The binder, a nanobody, covered a mostly helical surface of the bacterial ribonuclease VapC, where hydrophobic side chains lay among polar and charged ones, bordered by loops.

Target sequence: MSYLLDTNVCIKLLNNSNLAVTHRLALQQPGEIYLCTVVQFELYYGAYRSSQIESNLAILKRFFQQFAILHFSEKSAAIAGQIRAQLSALGTPIGPYDLQIAAIALANNLVLVTHNTTEFSRVPNLQIEDWEL

Starting nanobody sequence: EVQLVESGGGVVQPGGSLRLSCAASGFTLRYTNMSWVRQAPGKGPEWVSSIWWIGGSTYYADSVKGRFTISRDNSKNTLYLQMNSLRPEDTALYYCARETLSEYYERPKSSQGTLVTVSS

Here is the predicted structure of the unmutated complex.
């Protein structure tokens, strides 16, 4: 079972602000957990707008070294485009960065770990786990 | 409440060794990224070393690489810093801190640190 973490899960791990998330990660083998470049972008944005830019960048670089990083590939782009068209037709769009994260999870057959189950449940065929439960 | 209690400091001659301890309570060390930080008199804080629970990775400032070793004993909820080949410039108040995005290198108000003096 392999997992893709969303941005908020990463923040909770880095801040040790949710023990359930931390304990679930501790049960996984090192190669089972992935991050993606969209999550990296969101975390870098947070670091650059913080009062502790250099310290937070050092933390993020160490964190990113622990996991394999997935890119928003051509396959992910095709999946994202299809899902956006489907959700727009239903009048239930999701955020554009969340859409990209979902598409990466689908392209790589990963279970998305997120607490934002309301938004991500709109994405067809996406397997979701909420580790905060 | 979160508490960090440092110990093991003292006066040592150049070239000597010390082992610092940081006893943690109010949280589990096993799942927390931790740092040692030092502050020489009249200077600002200087990061020394970090240990991460994910991956078990350790990190060191260039000034201490090869001389200092960070470690932890999760069963005792205690962090350590083994300091070898000590130099006068290592003289400082040493303290441990949790390493997070929100509170990077800040210590709990209850932390007093442990003083290391390296002198002939």
């Amino acid at each position: 079972m392999s997992y893709l973490l969303d941005t908020n899960v990463c923040i909770k791990l880095l801040n040790n602000s949710n023990l359930a998330v931390t304990h679930r990660l501790a049960l996984q083998q090192p190669g089972e957990i992935y991050l993606c470049t969209v999550v990296q972008f969101e975390l870098y944005y947070g670091a650059y707008r913080s009062s502790q830019i250099e310290s937070n960048l050092a933390i993020l670089k160490r964190f990113f070294q622990q996991f394999a990083i997935l890119h928003f590939s051509e396959k992910s782009a095709a999946i994202a485009g299809q899902i956006r068209a489907q959700l727009s037709a239903l009048g239930t769009p999701i955020g554009p960065y969340d859409l990209q994260i979902a598409a990466i999870a689908l392209a790589n057959n990963l279970v998305l770990v997120t607490h934002n189950t309301t938004e991500f449940s709109r994405v067809p065929n996406l397997q979701i786990e909420d580790w905060e439960l | 409440e979160v508490q960090l209690v440092e110990s093991g400091g003292g006066v040592v001659q150049p070239g000597g060794s010390l082992r610092l301890s940081c006893a943690a309570s109010g949280f589990t060390l096993r799942y927390t990224n931790m740092s040692w930080v030092r502050q020489a008199p009249g200077k600002g804080p200087e990061w020394v070393s970090s240990i991460w629970w994910i991956g078990g990775s350790t990190y060191y400032a260039d000034s201490v690489k090869g001389r200092f070793t960070i470690s932890r004993d999760n069963s005792k909820n205690t962090l350590y810093l083994q300091m070898n080949s000590l130099r006068p410039e290592d003289t400082a108040l040493y303290y441990c801190a949790r390493e997070t995005l929100s509170e990077y290198y800040e210590r709990p108000k209850s932390s007093q640190g442990t003083l290391v003096t390296v002198s002939s």

All structures and binding outcomes here were computed, not measured. Numbering runs sequentially along each chain rather than following an antibody scheme.

## Mutant 1: position 102

With serine 102 swapped to glutamate, predicted binding appeared unaffected. The serine had hydrogen-bonded to target Asn15 through both backbone and side chain, whereas glutamate simply rested against it. Those bonds seemed dispensable, and the starting design remained the baseline.

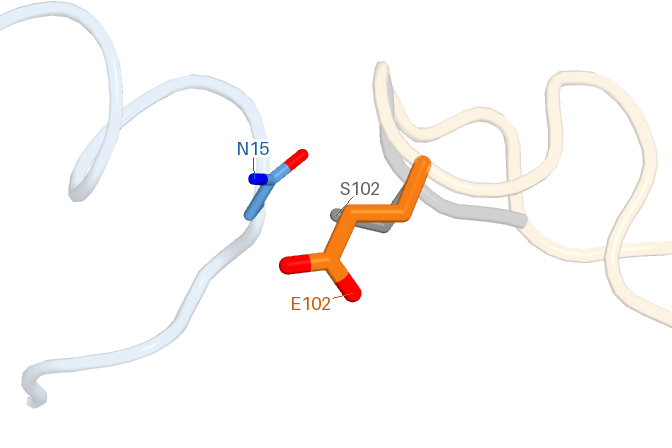
Serine 102 to glutamate beside target Asn15, with the old side chain gray, the new one orange and target residues blue. Each close-up shows one of several predicted models, with close polar atoms joined by dashes; the description keeps to bonds found in a majority of the models.

## Mutant 2: positions 31, 59 and 99

The mutant combining tyrosine 31 to isoleucine, tyrosine 59 to arginine and glutamate 99 to glutamine was predicted to bind far less avidly than the baseline. It could not be placed reliably. Binder Tyr59 and Glu99 had both engaged target Arg62, so adding a positive charge while removing a negative one may have hurt, though no swap was isolated.

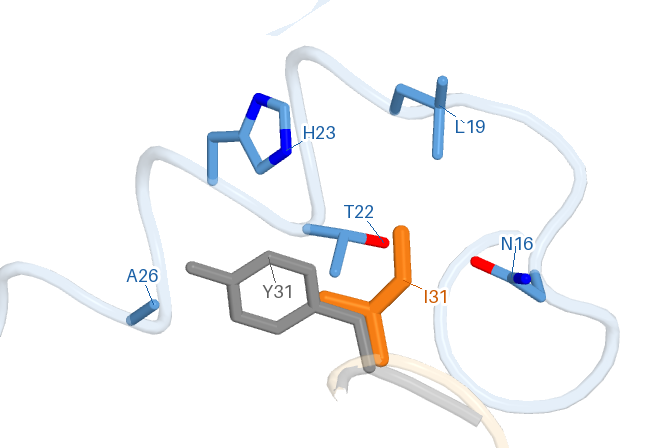
Tyrosine 31 to isoleucine, laid onto the earlier pose, near target Thr22, His23 and Ala26.

## Mutant 3: position 99

Glutamate 99 to aspartate was assessed, and the verdict was a large predicted loss. No dependable binding mode emerged. Glutamate had lain against target Ile59 and formed a salt bridge with Arg62. Aspartate keeps the charge but is one carbon shorter, suggesting that reach mattered.

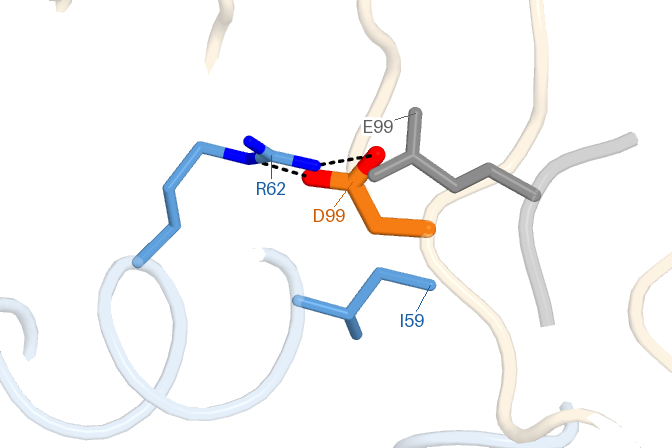
Glutamate 99 to aspartate, with target Ile59 and Arg62.

## Mutant 4: position 54

After swapping isoleucine 54 to phenylalanine, modelled binding was better than the baseline's. The ring kept contact with target Leu25 and Phe67 and also reached Gln28, Pro30 and Ile33, while its backbone hydrogen-bonded to Gln66. An aromatic side chain probably filled this largely hydrophobic patch more fully. This mutant became the baseline.

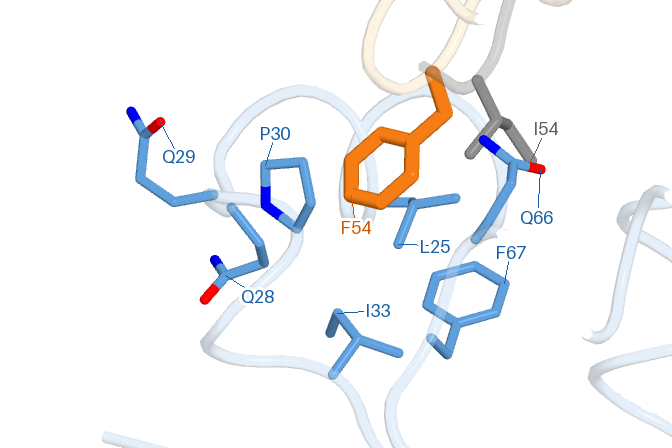
Isoleucine 54 to phenylalanine among target Leu25, Pro30, Ile33 and Phe67.

## Mutant 5: positions 31 and 50

Tyrosine 31 to glycine with serine 50 to asparagine amounted to a large predicted setback. The nanobody's placement became uncertain. Glycine removed a side chain that had covered target Thr22 and His23, and asparagine added bulk where serine had grazed target Arg62. Either could have been responsible.

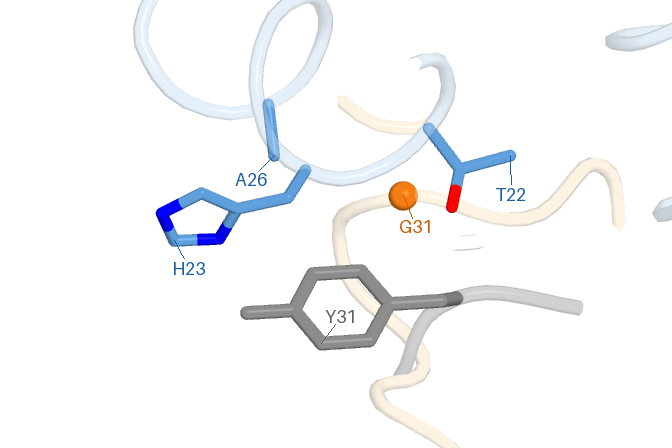
Tyrosine 31 to glycine near target Thr22, His23 and Ala26.

## Mutant 6: positions 31, 54 and 104

In the presence of tyrosine 31 to leucine, phenylalanine 54 to tyrosine and tyrosine 104 to aspartate, predicted binding appeared enhanced. Binder Tyr54 added hydrogen bonds to the target backbone at Gln28 and Gln29, plausibly because its hydroxyl suited that loop. Leucine kept target Thr22 but lost His23, and aspartate left target Ser55, Ile59 and Arg62 for Gln52. The credit could not be divided, and all three swaps entered the baseline.

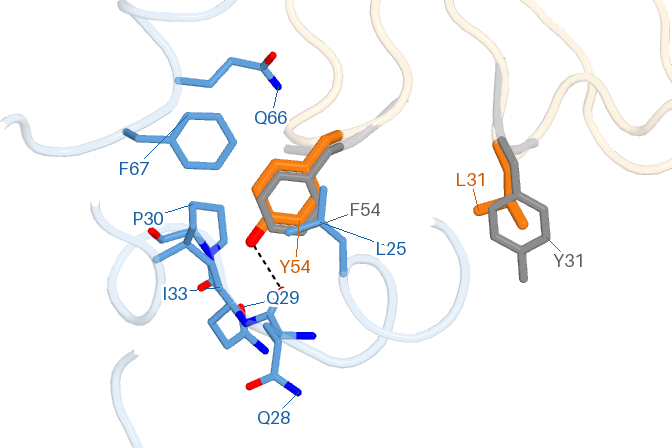
Phenylalanine 54 to tyrosine and tyrosine 31 to leucine, with target Leu25, Gln28, Gln29 and Phe67.

## Mutant 7: positions 59, 99 and 102

The mutant carrying tyrosine 59 to glutamine, glutamate 99 to tyrosine and serine 102 to glutamine was expected to bind much less avidly than the baseline. No trustworthy complex was obtained. Losing the charge that paired with target Arg62 was a plausible cause, although the other swaps may have contributed.

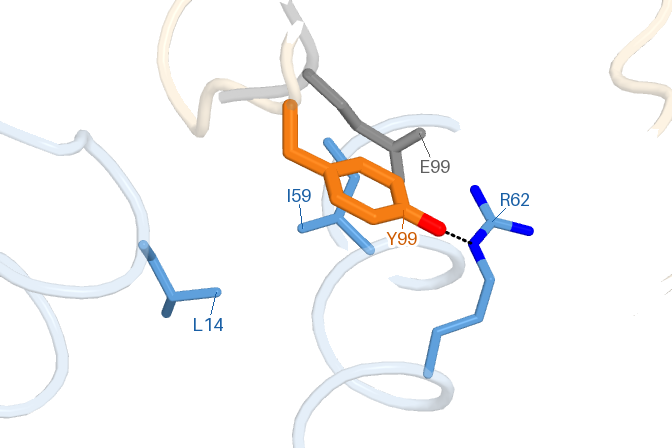
Glutamate 99 to tyrosine, with target Leu14, Ile59 and Arg62.

## Mutant 8: positions 54, 101 and 102

For tyrosine 54 to valine, leucine 101 to threonine and serine 102 to tyrosine, the computed verdict was a heavy loss. The new contacts could not be established. Valine probably fell short of the target's Gln28 loop, and threonine offered less hydrophobic surface where leucine had met target Leu14, Asn56 and Ile59.

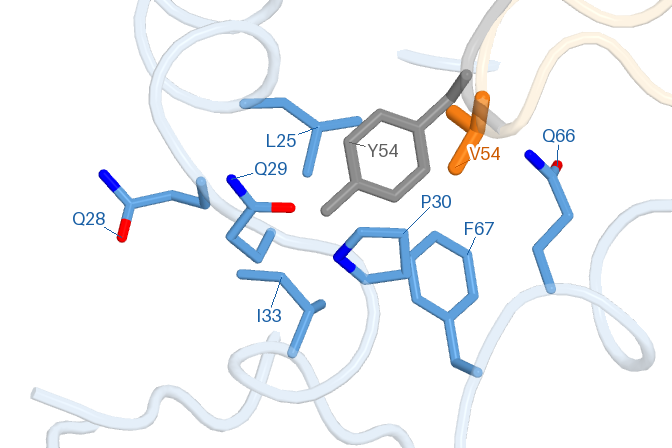
Tyrosine 54 to valine, laid onto the earlier pose, near target Leu25, Gln28 and Phe67.

## Mutant 9: positions 52 and 54

After tryptophan 52 to arginine and tyrosine 54 to valine, predicted binding was far worse than the baseline's. The binder found no convincing orientation. Tryptophan had touched target Leu14, Ile59, Arg62, Phe63 and Gln66, so arginine would bring a positive charge beside hydrophobic groups and another arginine. Its effect could not be separated from losing the ring at 54.

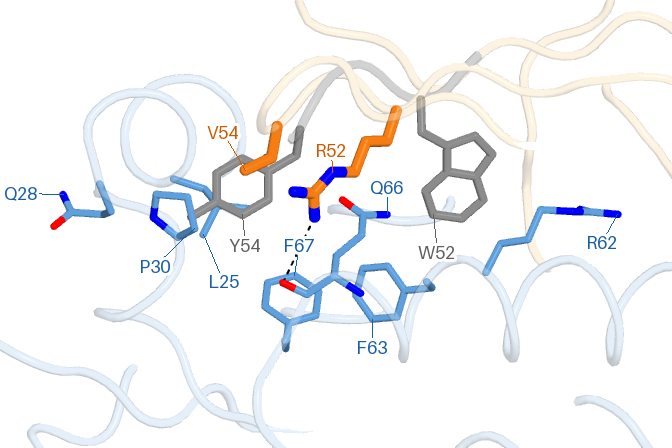
Tyrosine 54 to valine and tryptophan 52 to arginine, with target Leu25, Arg62, Phe63 and Phe67.

## Mutant 10: positions 52 and 59

Tryptophan 52 to methionine with tyrosine 59 to phenylalanine was, in sum, a predicted improvement. Methionine touched only target Arg62 and Gln66, while phenylalanine kept Arg62 and added Gln65. Binder Ser50 and Ser57 gained hydrogen bonds to target Arg62 and Gln66 respectively, although binder Tyr54 let go of Gln66. The slimmer methionine may have let the serines approach. Both swaps were carried forward.

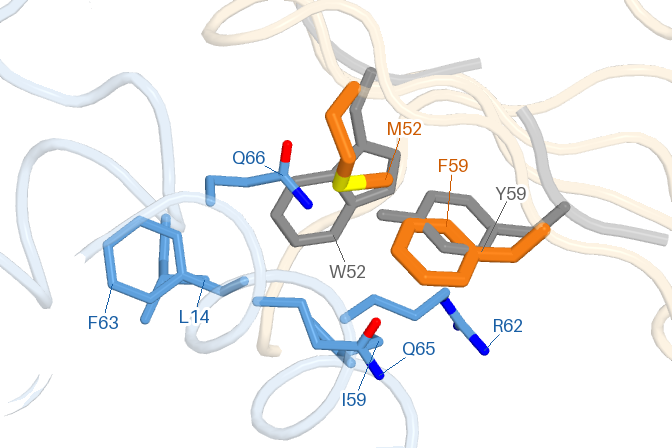
Tryptophan 52 to methionine and tyrosine 59 to phenylalanine, with target Arg62, Gln65 and Gln66.

## Mutant 11: positions 56 and 99

With glycine 56 swapped to arginine and glutamate 99 to aspartate, modelled binding appeared greatly diminished. Arginine, like glycine, only brushed target Gln66. Aspartate kept the salt bridge to target Arg62 but lost Ile59, and binder Tyr54 lost its bond to target Gln28. As in mutant 3, charge alone seemed insufficient at 99.

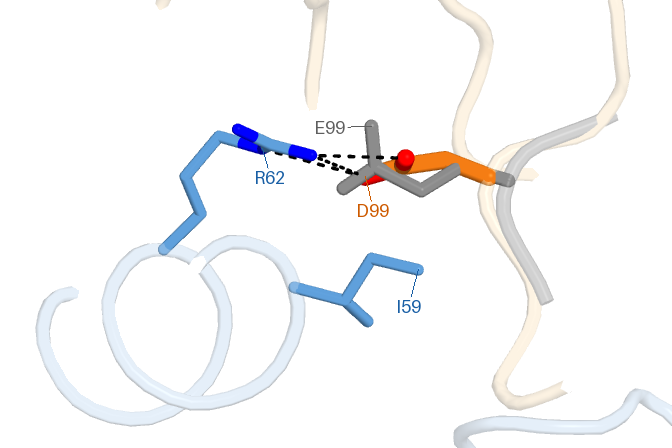
Glutamate 99 to aspartate beside target Ile59 and Arg62.

## Mutant 12: positions 52, 54 and 59

The mutant returning methionine 52 to tryptophan, tyrosine 54 to isoleucine and phenylalanine 59 to tyrosine was predicted to bind far less avidly than the baseline. These residues recovered their starting contacts, but the hydrogen bonds to the target's Gln28 and Gln29 disappeared, as did those from binder Ser50 and Ser57. The recovered contacts apparently did not compensate.

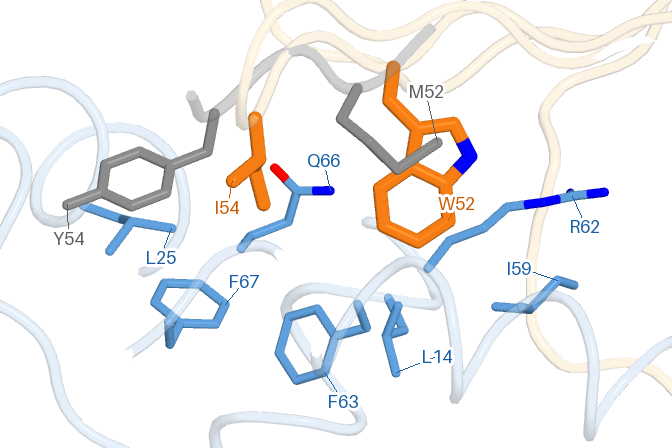
Tyrosine 54 to isoleucine and methionine 52 to tryptophan, with target Leu25, Arg62, Phe63 and Phe67.

## Mutant 13: positions 100 and 105

Threonine 100 to serine and tyrosine 105 to methionine were evaluated together and judged a predicted loss. Threonine had leaned on target Asn15 and tyrosine on target Ser55. Serine only skimmed the surface and methionine made no lasting contact, suggesting that at least one of the old contacts was useful.

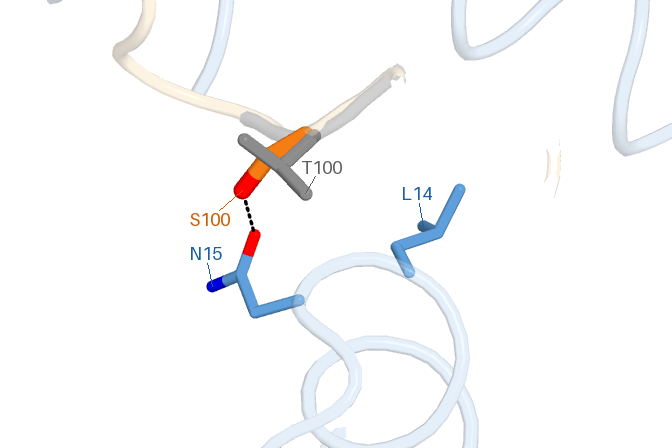
Threonine 100 to serine near target Leu14 and Asn15.

## Mutant 14: positions 101 and 105

After leucine 101 to tyrosine and tyrosine 105 to glutamine, computed binding was on par with the baseline's. The new tyrosine lost target Ile59 but reached Leu43, Gly46 and Ala47, hydrogen-bonding to the backbone there. Glutamine gave up target Ser55, and binder Thr100 left target Asn15. Gains and losses may have cancelled, and neither swap was kept.

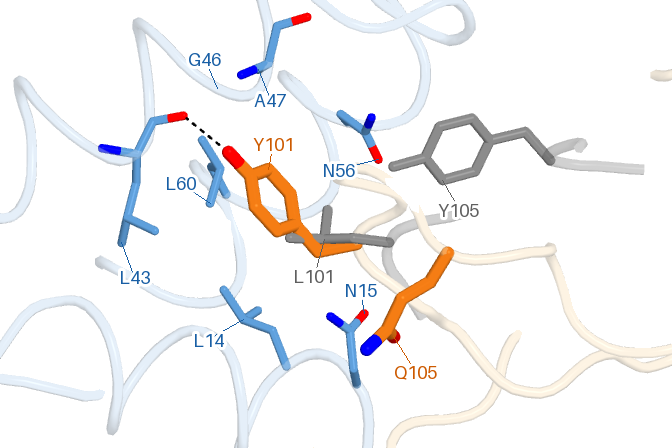
Leucine 101 to tyrosine and tyrosine 105 to glutamine, with target Asn15, Leu43, Gly46 and Ala47.

## Mutant 15: position 54

Tyrosine 54 to leucine came out as a major predicted setback. Leucine retained target Phe67 but lost Leu25 and the hydrogen bonds to Gln28 and Gln29. Hydrophobicity without the length of a ring seemed inadequate here.

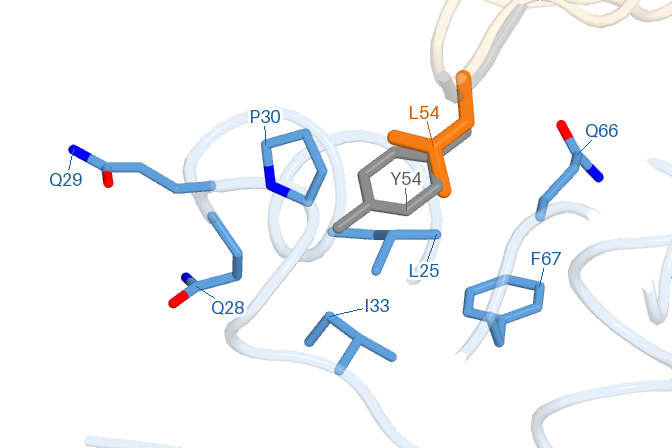
Tyrosine 54 to leucine among target Leu25, Gln28, Gln29 and Phe67.

## Mutant 16: position 52

With methionine 52 swapped to tryptophan, predicted binding appeared diminished. Tryptophan added target Leu14, Ile59 and Phe63 to its contacts, yet binder Ser50 lost its hydrogen bond to target Arg62. This single swap supported methionine's part in mutant 10, perhaps through leaving room around that arginine.

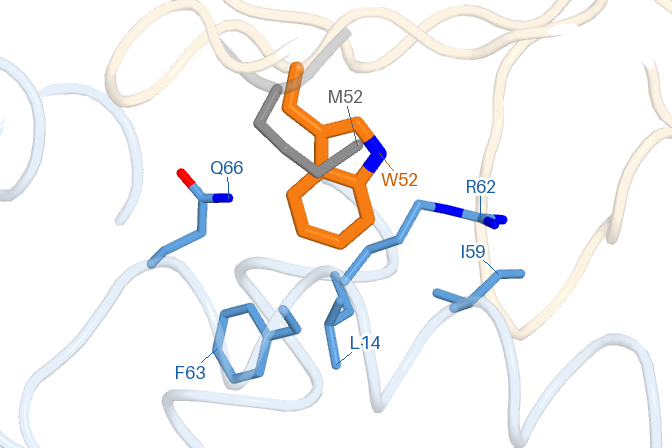
Methionine 52 to tryptophan, with target Leu14, Ile59, Arg62 and Phe63.

## Mutant 17: position 54

The tyrosine 54 to glycine mutant was expected to bind much less avidly than the baseline. It had no well-defined position on the target. With no side chain left to meet target Leu25, Phe67 or the Gln28 loop, the binder had probably lost an anchor.

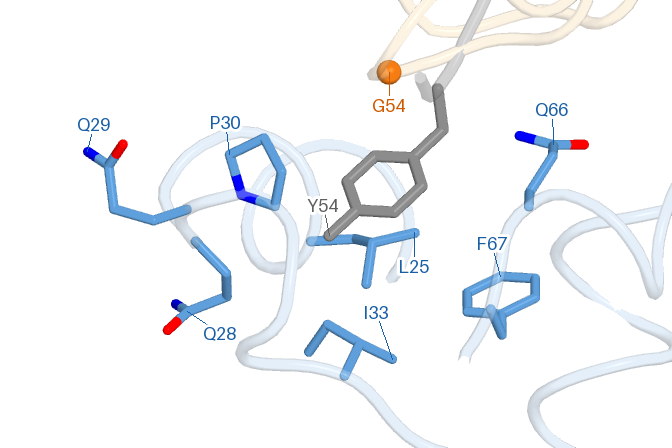
Tyrosine 54 to glycine near target Leu25, Gln28, Gln29 and Phe67.

## What the target wants from a binder

Mutant 10 was the best design overall, with far better predicted binding than the start. It carried tyrosine 31 to leucine, tryptophan 52 to methionine, isoleucine 54 to tyrosine, tyrosine 59 to phenylalanine and tyrosine 104 to aspartate.

Final sequence: EVQLVESGGGVVQPGGSLRLSCAASGFTLRLTNMSWVRQAPGKGPEWVSSIMWYGGSTFYADSVKGRFTISRDNSKNTLYLQMNSLRPEDTALYYCARETLSEDYERPKSSQGTLVTVSS

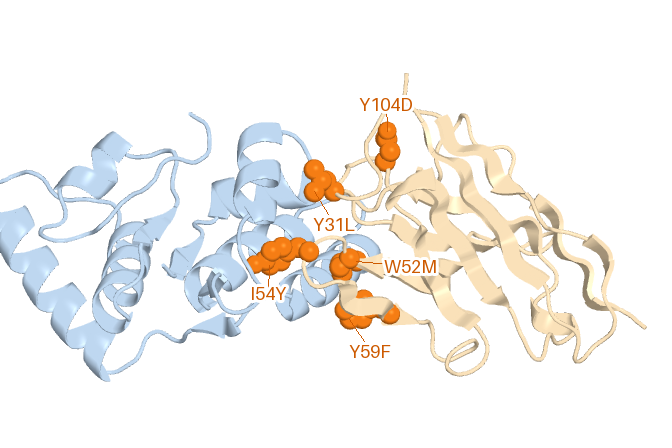
The final complex, with the target pale blue, the binder pale orange and side chains that differ from the start as orange spheres.

The predictions most clearly favored an aromatic ring at binder position 54, against target Leu25 and Phe67, and glutamate at 99, long enough to touch target Ile59 while pairing with Arg62. Tyrosine at 54 also bonded to the neighboring loop, though its advantage over phenylalanine was never isolated. Around target Arg62 and Gln66, they favored methionine over tryptophan at binder position 52, accompanied by Phe59 and the small, hydrogen-bonding Ser50 and Ser57. Binder Trp47, Trp53 and Leu101 supplied further packing but were not tested individually.

The swaps to avoid, by these predictions, were aliphatic residues or glycine at 54, a shorter acid at 99 and probably an uncharged residue there, and extra bulk at 52, even when it touched more of the target.